Scientist: The binder covers a stretch of helix and the neighboring strands and loops of a Bradyrhizobium DUF6894 domain-containing protein.

The target sequence is MPRFYFDLRDGDKLAVDEEGLELPDIGAVQAEAAISLADMARDAVHSTPLVRNGHRMAIEVRDDAGPVMQVRFSFEVETRKH

The starting antibody Fv is VH: QVQLQESGPGLVAPSQSLSITCTVSGFSFTDYDFNWVRQPPGKGLEWLGMILRNGKRSYNSALKSRLSISKDNSKSQVFLKMNSLHTDDTARYYCARERYLIMDYWGQGTTLTVSS VL: DIVLTQSPASLSASVGETVTITCRASGNIDGNLAWYQQKQGKSPQLLVYSASNLADGVPSRFSGSGSGTQYSLKINSLQPEDFGSYYCQHYDLISSTFGGGTKLEIK

Predicted structure:
């Protein structure tokens, strides 16, 4: 099975995945990245005062040939008046 | 009841490797992230690294070349490995459960002494 | 990398007094700061997260405040059990760092 590396992005900081994970196809890769990002976002919302204050969160996926995909978190609050 | 228990070799010679095991109980192991923190005698806390619930890792940049964190979901265990030990690595080593980016439960720690 | 500087490094105070411990960050951390208490011979315990939110079971005499690069932990009406060391922590999704600590002695 191909091996994919899931780098964790938080703003300017990057945690490089040096071990990777063997997955059968791109659908499995996307699911893994999306689940990981959802977990990160849930934790950040609970314990950070301003989730949308310019902090960027992403999972940056690569294989031996280079970049494969990125999954990004975007949080917007629109306040409305009557 | 949430419990984390560290176990390690106690005494190790310089240039050798450290392996410490954190065994946990009282909660669903796969739902949480885990951190390793050390404390040299009489000094402050130093973050070593973490393993996320999905198995991804992040390390203290100053120690990254010597650290490896892993886990075994079936045994509810987290592992810390540190290579090329120095006497400066003498410390109490803690594992801590992370929920919502914060360390809400800590083990009692295990002491490592690096000495000839 | 963010560096946290705690002050004072140590202080002594009497039971019933109010003390404030400060934590200064080398850059804006947007309130992503926690406080831990460590009694001698024990593991650290979480007191405050998100700069000002008390963890469950923490007495209301503890309070956290601050924004940007400057943060404080305030202990009103000190009790004998408050003796120990206090650490601030900056956290984000993939990293953590601790301040140097403040040792609180009760006299």
């Amino acid at each position: 099975m191909p091996r994919f590396y899931f780098d964790l992005r938080d703003g300017d900081k990057l945690a490089v995945d040096e071990e990777g994970l063997e997955l059968p196809d791109i659908g499995a890769v996307q699911a893994e990245a999306a689940i990981s990002l959802a977990d990160m976002a849930r934790d950040a919302v609970h314990s950070t005062p301003l989730v949308r204050n310019g902090h960027r969160m992403a999972i940056e996926v690569r294989d031996d040939a280079g970049p494969v995909m990125q999954v990004r978190f975007s949080f917007e609050v629109e306040t409305r008046k009557h | 009841q949430v419990q984390l228990q560290e176990s390690g070799p106690g005494l190790v010679a310089p240039s050798q490797s450290l392996s410490i095991t954190c065994t946990v109980s009282g909660f669903s192991f796969t739902d949480y992230d885990f951190n390793w923190v050390r404390q040299p005698p009489g000094k402050g806390l130093e973050w070593l690294g973490m393993i996320l619930r999905n198995g991804k890792r992040s390390y203290n940049s100053a120690l990254k070349s010597r650290l490896s964190i892993s886990k075994d979901n079936s045994k509810s265990q987290v592992f810390l490995k540190m290579n090329s030990l120095h006497t400066d690595d003498t410390a109490r080593y803690y594992c801590a459960r992370e929920r919502y980016l914060i360390m809400d439960y800590w083990g009692q720690g295990t002491t490592l002494t690096v000495s000839s | 990398d963010i560096v946290l500087t705690q002050s004072p490094a140590s202080l002594s105070a009497s039971v019933g007094e109010t003390v404030t411990i400060t934590c200064r960050a080398s850059g804006n951390i947007d309130g992503n700061l926690a406080w831990y208490q460590q009694k001698q011979g024990k593991s650290p315990q979480l007191l405050v997260y998100s700069a000002s939110n008390l963890a469950d079971g923490v007495p209301s005499r503890f309070s956290g405040s601050g924004s940007g690069t400057q943060y404080s932990l305030k202990i009103n009406s000190l009790q004998p059990e408050d003796f120990g060391s206090y650490y601030c922590q900056h956290y984000d999704l993939i990293s953590s760092t601790f301040g140097g600590g403040t040792k609180l002695e009760i006299k």

Colleague: All structures and binding effects here are computed predictions, not measurements. Numbering is sequential along each chain. Binder residues are marked VH or VL, and the rest are the target's.

Scientist: VH Leu101, in CDR-H3, rests against Asp43. Is Leu101His affinity-enhancing, affinity-reducing or neutral?

Colleague: Neutral, by prediction. Histidine still meets Asp43, suggesting either side chain can cover it, though the binder shifts and loses a salt bridge and hydrogen bond elsewhere.

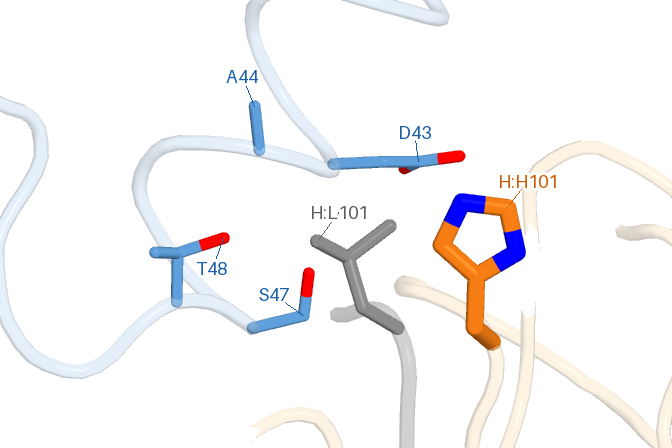
VH Leu101His near Asp43 and Ala44, with the old side chain gray, the new orange and target residues blue. The close-ups each come from a single predicted structure, whose polar contacts are dashed; only those that persist from model to model count as bonds in the text.

Scientist: VL Ile94, in CDR-L3, nestles among Leu8, Asp10, Lys13, Leu14 and Ala15. How does binding shift with Ile94His?

Colleague: Predicted binding shifts downward, and no reliable pose emerges. A polar ring probably suits this partly hydrophobic patch poorly.

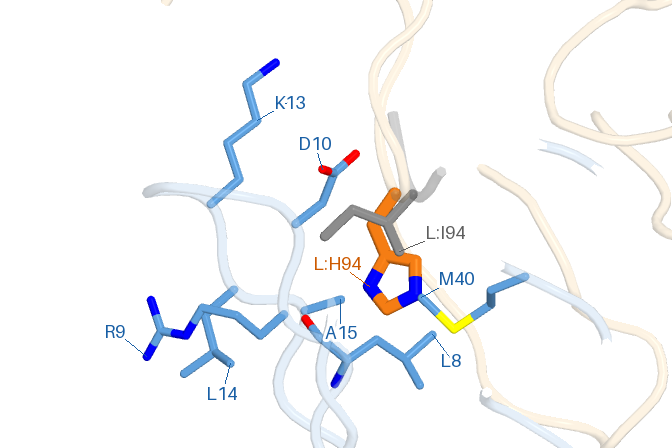
VL Ile94His overlaid on the earlier pose, near Leu8, Lys13 and Ala15.

Scientist: VL framework residue Tyr49 grazes His46 and Ser47. Does Tyr49Trp bind less or more avidly than the current lead?

Colleague: About equally, as modelled. Tryptophan leans on Ser47, apparently too peripheral a contact to matter.

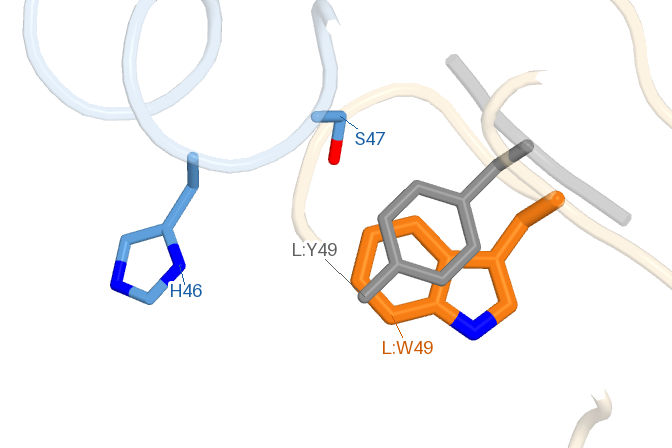
VL Tyr49Trp beside His46 and Ser47.

Scientist: Take VL Tyr49Gln, Leu93Met and Ser95Asp together. Leu93 contacts Asp10, Met40, Ala44 and Met57, while Ser95 hydrogen-bonds to Lys13. How would you classify this trial?

Colleague: As predicted to be neutral. VL Gln49 makes no lasting contact, Met93 trades Met57 for Asp43, and Asp95 forms a salt bridge with Lys13. Gains and losses may cancel.

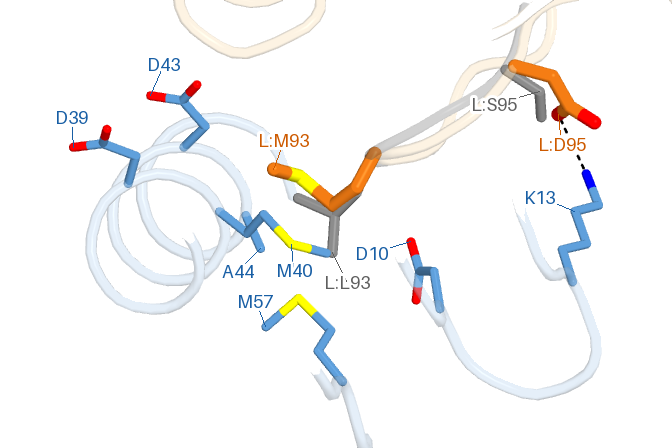
VL Leu93Met and Ser95Asp with Asp10, Lys13, Met40 and Asp43.

Scientist: Back at the patch around Leu8, does VL Ile94Thr move binding?

Colleague: Downward, in the prediction, with no dependable pose. Threonine keeps isoleucine's branching but is smaller and polar, so hydrophobic fit probably matters.

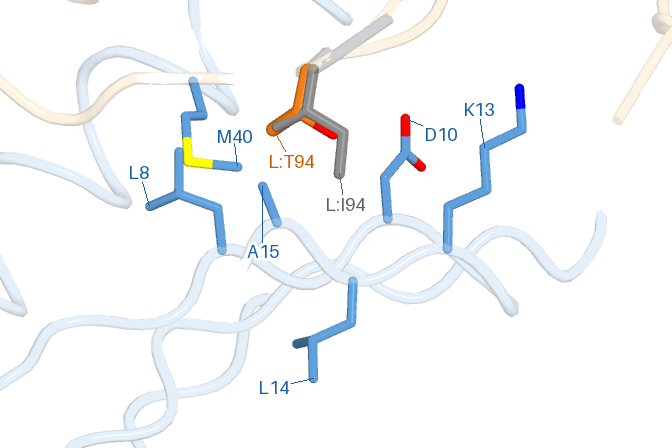
VL Ile94Thr overlaid on the earlier pose, near Leu8, Leu14 and Ala15.

Scientist: Consider VH Lys56Pro and Tyr100His with VL Asp92Thr. Lys56, in CDR-H2, touches Phe6 and Leu8 and pairs with Glu32. Tyr100 contacts Asp43, His46 and Ser47. Asp92 pairs with Lys13 but sits against negatively charged Asp10. Less avid or more?

Colleague: Far more avid, by prediction, so this becomes the current lead. VH Pro56 settles on Ala15 and Asp17, VH Arg57 gains a backbone-to-backbone hydrogen bond with Val16, and VH His100 hydrogen-bonds to Asp43. VL Thr92 merely brushes Asp10. A better-seated loop and less repulsion may both help, but no single mutation can take the credit.

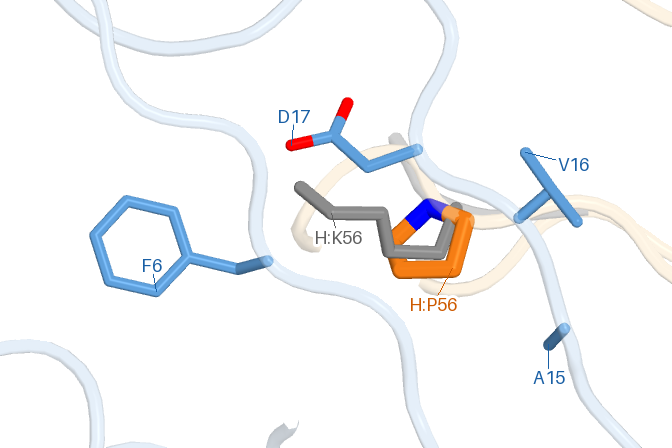
VH Lys56Pro near Ala15, Val16 and Asp17, with the old binder overlaid on the new pose.

Scientist: VL Asn32, in CDR-L1, only skims Ser47, Thr48 and Pro49. Which class does Asn32Asp fall into?

Colleague: Affinity-enhancing, as computed, and it is carried forward. Aspartate hydrogen-bonds to Thr48 and forms a salt bridge with Arg52. The likely benefit is complementary charge without added bulk.

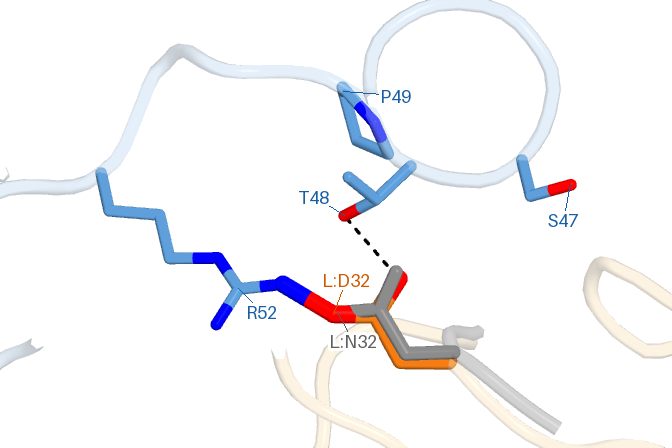
VL Asn32Asp with Thr48 and Arg52.

Scientist: How does binding respond to VH Gly55Met with VL Tyr49Phe and Tyr91Phe? Gly55 grazes Val16. Both tyrosines now lie against Ser47, and Tyr91 hydrogen-bonds to its backbone.

Colleague: Predicted binding drops sharply. VH Met55 and VL Phe49 have no stable contacts, and VL Phe91 loses the hydrogen bond. The binder shifts, pulling VH Pro56 off Ala15 and Asp17. Losing the hydroxyl or glycine's flexibility could be responsible.

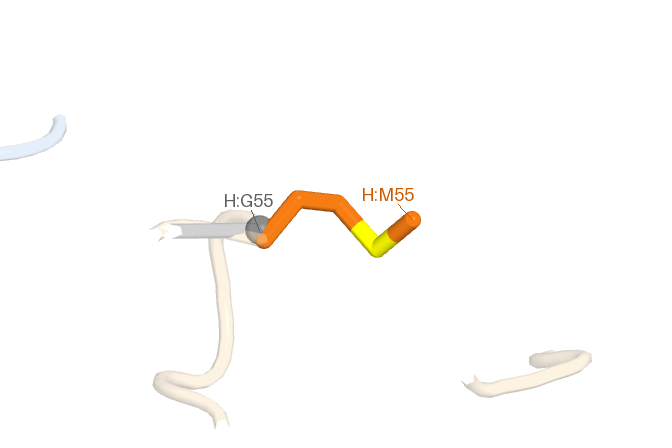
VH Gly55Met, with the old binder overlaid on the new pose.

Scientist: Take VH Arg57Pro and Arg99Leu with VL Tyr49Leu. Arg57 bonds to Val16, touches Glu18 and pairs with Glu19. Arg99 brushes Asp43, and Tyr49 meets Ser47. How avidly does this bind?

Colleague: Far less avidly, as modelled. Both leucines make only glancing contact, and VH Pro57 loses the Val16 and Glu19 bonds. Proline lacks both charge and a backbone NH, making it a plausible but unisolated cause.

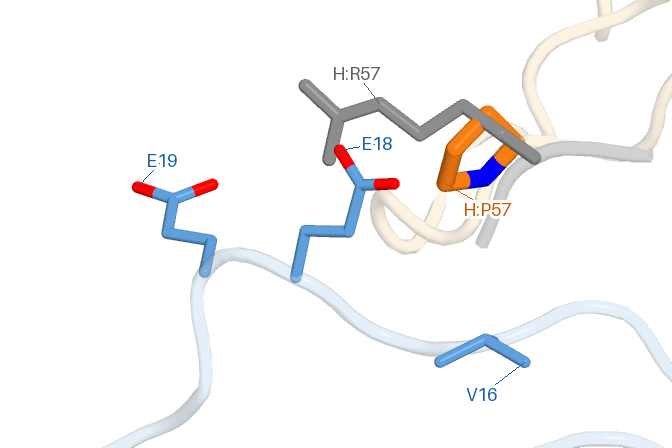
VH Arg57Pro beside Val16, Glu18 and Glu19.

Scientist: VH Ile102, in CDR-H3, hardly reaches Ser47. How do you classify Ile102Leu?

Colleague: As predicted to enhance affinity, giving us a new current lead. Leucine hardly reaches Ser47 either, so its own contacts don't explain this. The effect may be indirect, since VL Asp30 gains a salt bridge with Arg52 and VL Asp32 a hydrogen bond to Asn53.

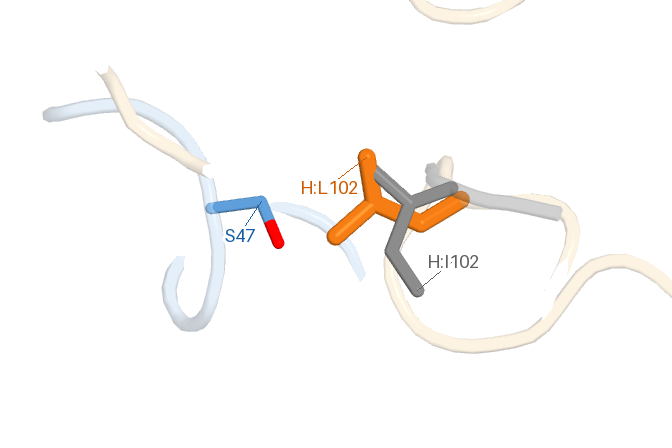
VH Ile102Leu near Ser47.

Scientist: What shift comes from VH Leu52Ala with VL Asp30Tyr and Ala55Glu? Leu52 now rests on Met40, Asp30 holds Arg52 by backbone and side chain, and Ala55 has no regular partner.

Colleague: Essentially none is predicted. VH Ala52 gives up Met40, VL Tyr30 keeps the backbone bond without the salt bridge, and VL Glu55 stays unengaged. New packing elsewhere may compensate.

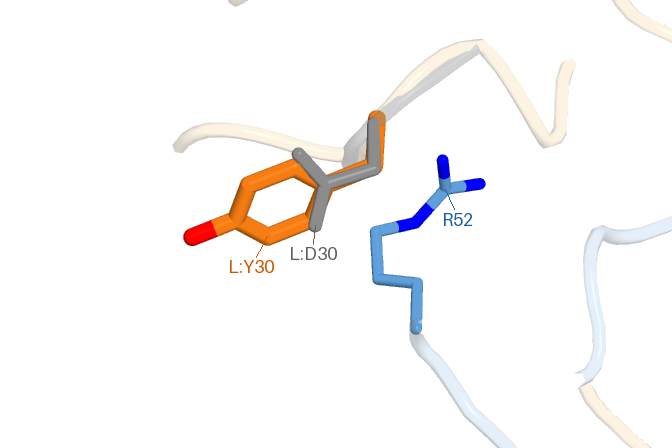
VL Asp30Tyr beside Arg52.

Scientist: And VL Asp30Tyr alone, replacing that partner of Arg52: less avid or more?

Colleague: About equally avid, by prediction. Tyrosine still lies against Arg52 and bonds through its backbone, so this salt bridge seems dispensable.

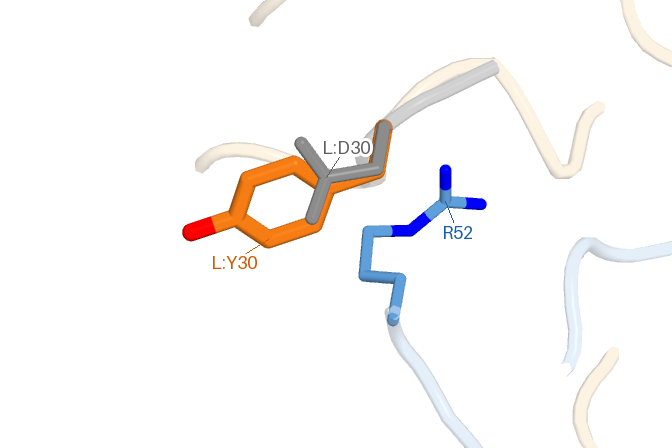
VL Asp30Tyr on its own, with Arg52.

Scientist: VL Tyr91, in CDR-L3, presses on Ser47 and bonds to its backbone. Classify Tyr91Arg.

Colleague: Strongly affinity-reducing, as computed. Arginine finds no lasting contact, and hydrogen bonds to Asp43 and Asn53 disappear elsewhere. Tyrosine's rigid ring probably places its hydroxyl in a way flexible arginine cannot imitate.

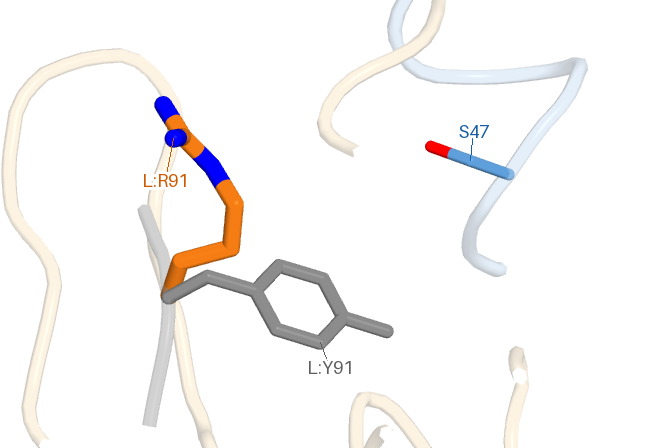
VL Tyr91Arg near Ser47.

Scientist: VH Asp33, in CDR-H1, sits near the like charge of Asp43. Does Asp33Thr shift binding when combined with VL Asp30Tyr, at Arg52, and the non-contacting Ala55Glu?

Colleague: Predicted binding stays about level. VH Thr33 and VL Glu55 make no consistent contact, while VL Tyr30 behaves as before. The repulsion removed was perhaps minor.

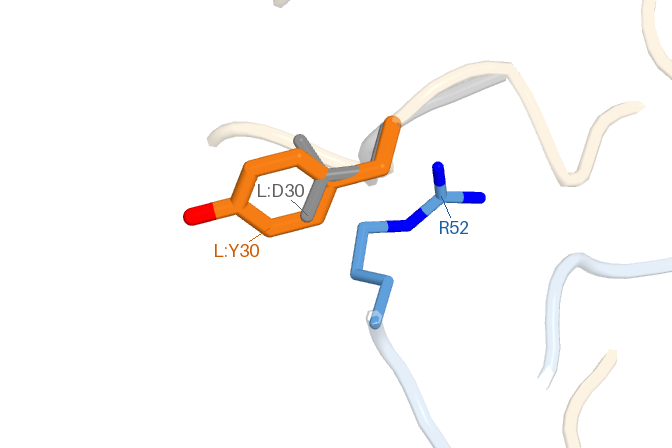
VL Asp30Tyr, within this combination, beside Arg52.

Scientist: VH Leu52, in CDR-H2, lies on Met40. How avid is Leu52Ala alone?

Colleague: It is expected to roughly match the current lead. Alanine just brushes Leu8, but VH Pro56 gains contact with Leu8, VH Leu101 with Ser47 and VL Leu93 with Ala44, possibly offsetting the loss.

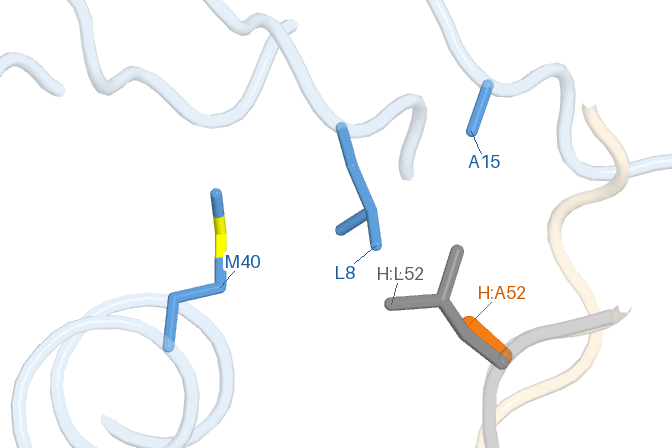
VH Leu52Ala with Leu8, Ala15 and Met40.

Scientist: VL Ile94 still sits among Leu8, Asp10, Lys13, Leu14 and Ala15. What class is Ile94Trp?

Colleague: Strongly affinity-reducing, by prediction, with no trustworthy pose. Tryptophan is hydrophobic but probably too bulky. Alongside histidine and threonine, it suggests that both shape and polarity matter here.

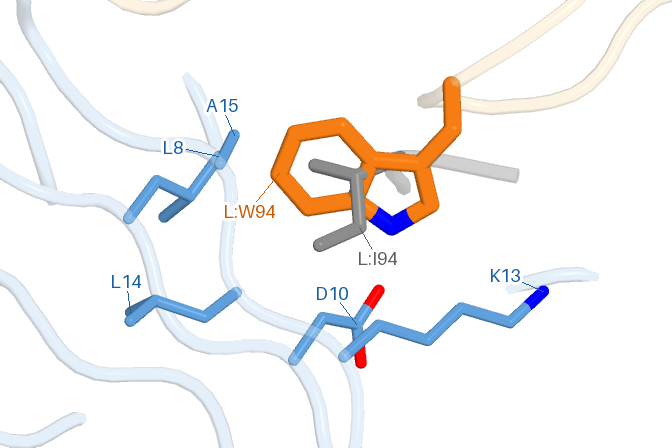
VL Ile94Trp with Leu8, Asp10, Lys13, Leu14 and Ala15.

Scientist: Which design comes out best overall?

Colleague: The one carrying VH Lys56Pro, Tyr100His and Ile102Leu with VL Asn32Asp and Asp92Thr. It has a confidently modelled interface and is predicted to bind far better than the start.

Its sequence is VH: QVQLQESGPGLVAPSQSLSITCTVSGFSFTDYDFNWVRQPPGKGLEWLGMILRNGPRSYNSALKSRLSISKDNSKSQVFLKMNSLHTDDTARYYCARERHLLMDYWGQGTTLTVSS VL: DIVLTQSPASLSASVGETVTITCRASGNIDGDLAWYQQKQGKSPQLLVYSASNLADGVPSRFSGSGSGTQYSLKINSLQPEDFGSYYCQHYTLISSTFGGGTKLEIK

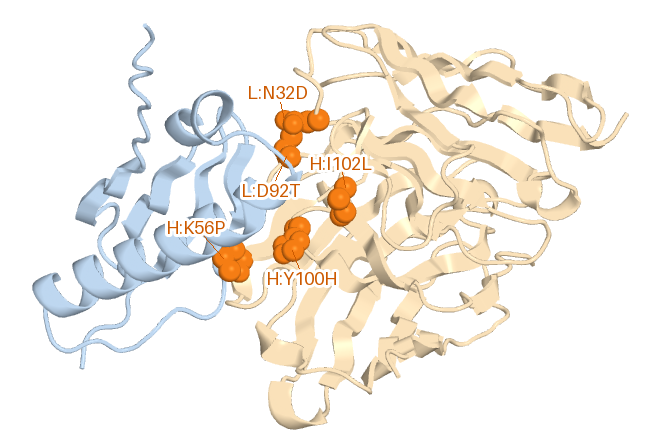
The final complex, with the target pale blue, the binder pale orange and the changed side chains as orange spheres.

Scientist: So what does this target want from a binder?

Colleague: The predictions favor a compact, hydrophobic isoleucine at VL 94 against Leu8, Leu14 and Ala15, tyrosine at VL 91 bonding to Ser47's backbone, and aspartate at VL 32 facing Arg52. They also favor leucine at VH 102, probably indirectly.

On evidence from combined mutations, they favor VH Pro56 beside an Arg57 that engages Val16 and Glu19, VH His100 at Asp43, and uncharged VL Thr92 by Asp10. VH 52 and 101 and VL 30 and 49 tolerate some change, though extra contacts alone bring no assured gain. The predictions argue against polar or oversized residues at VL 94, replacing VL Tyr91 and, less certainly, disturbing VH Gly55 or Arg57.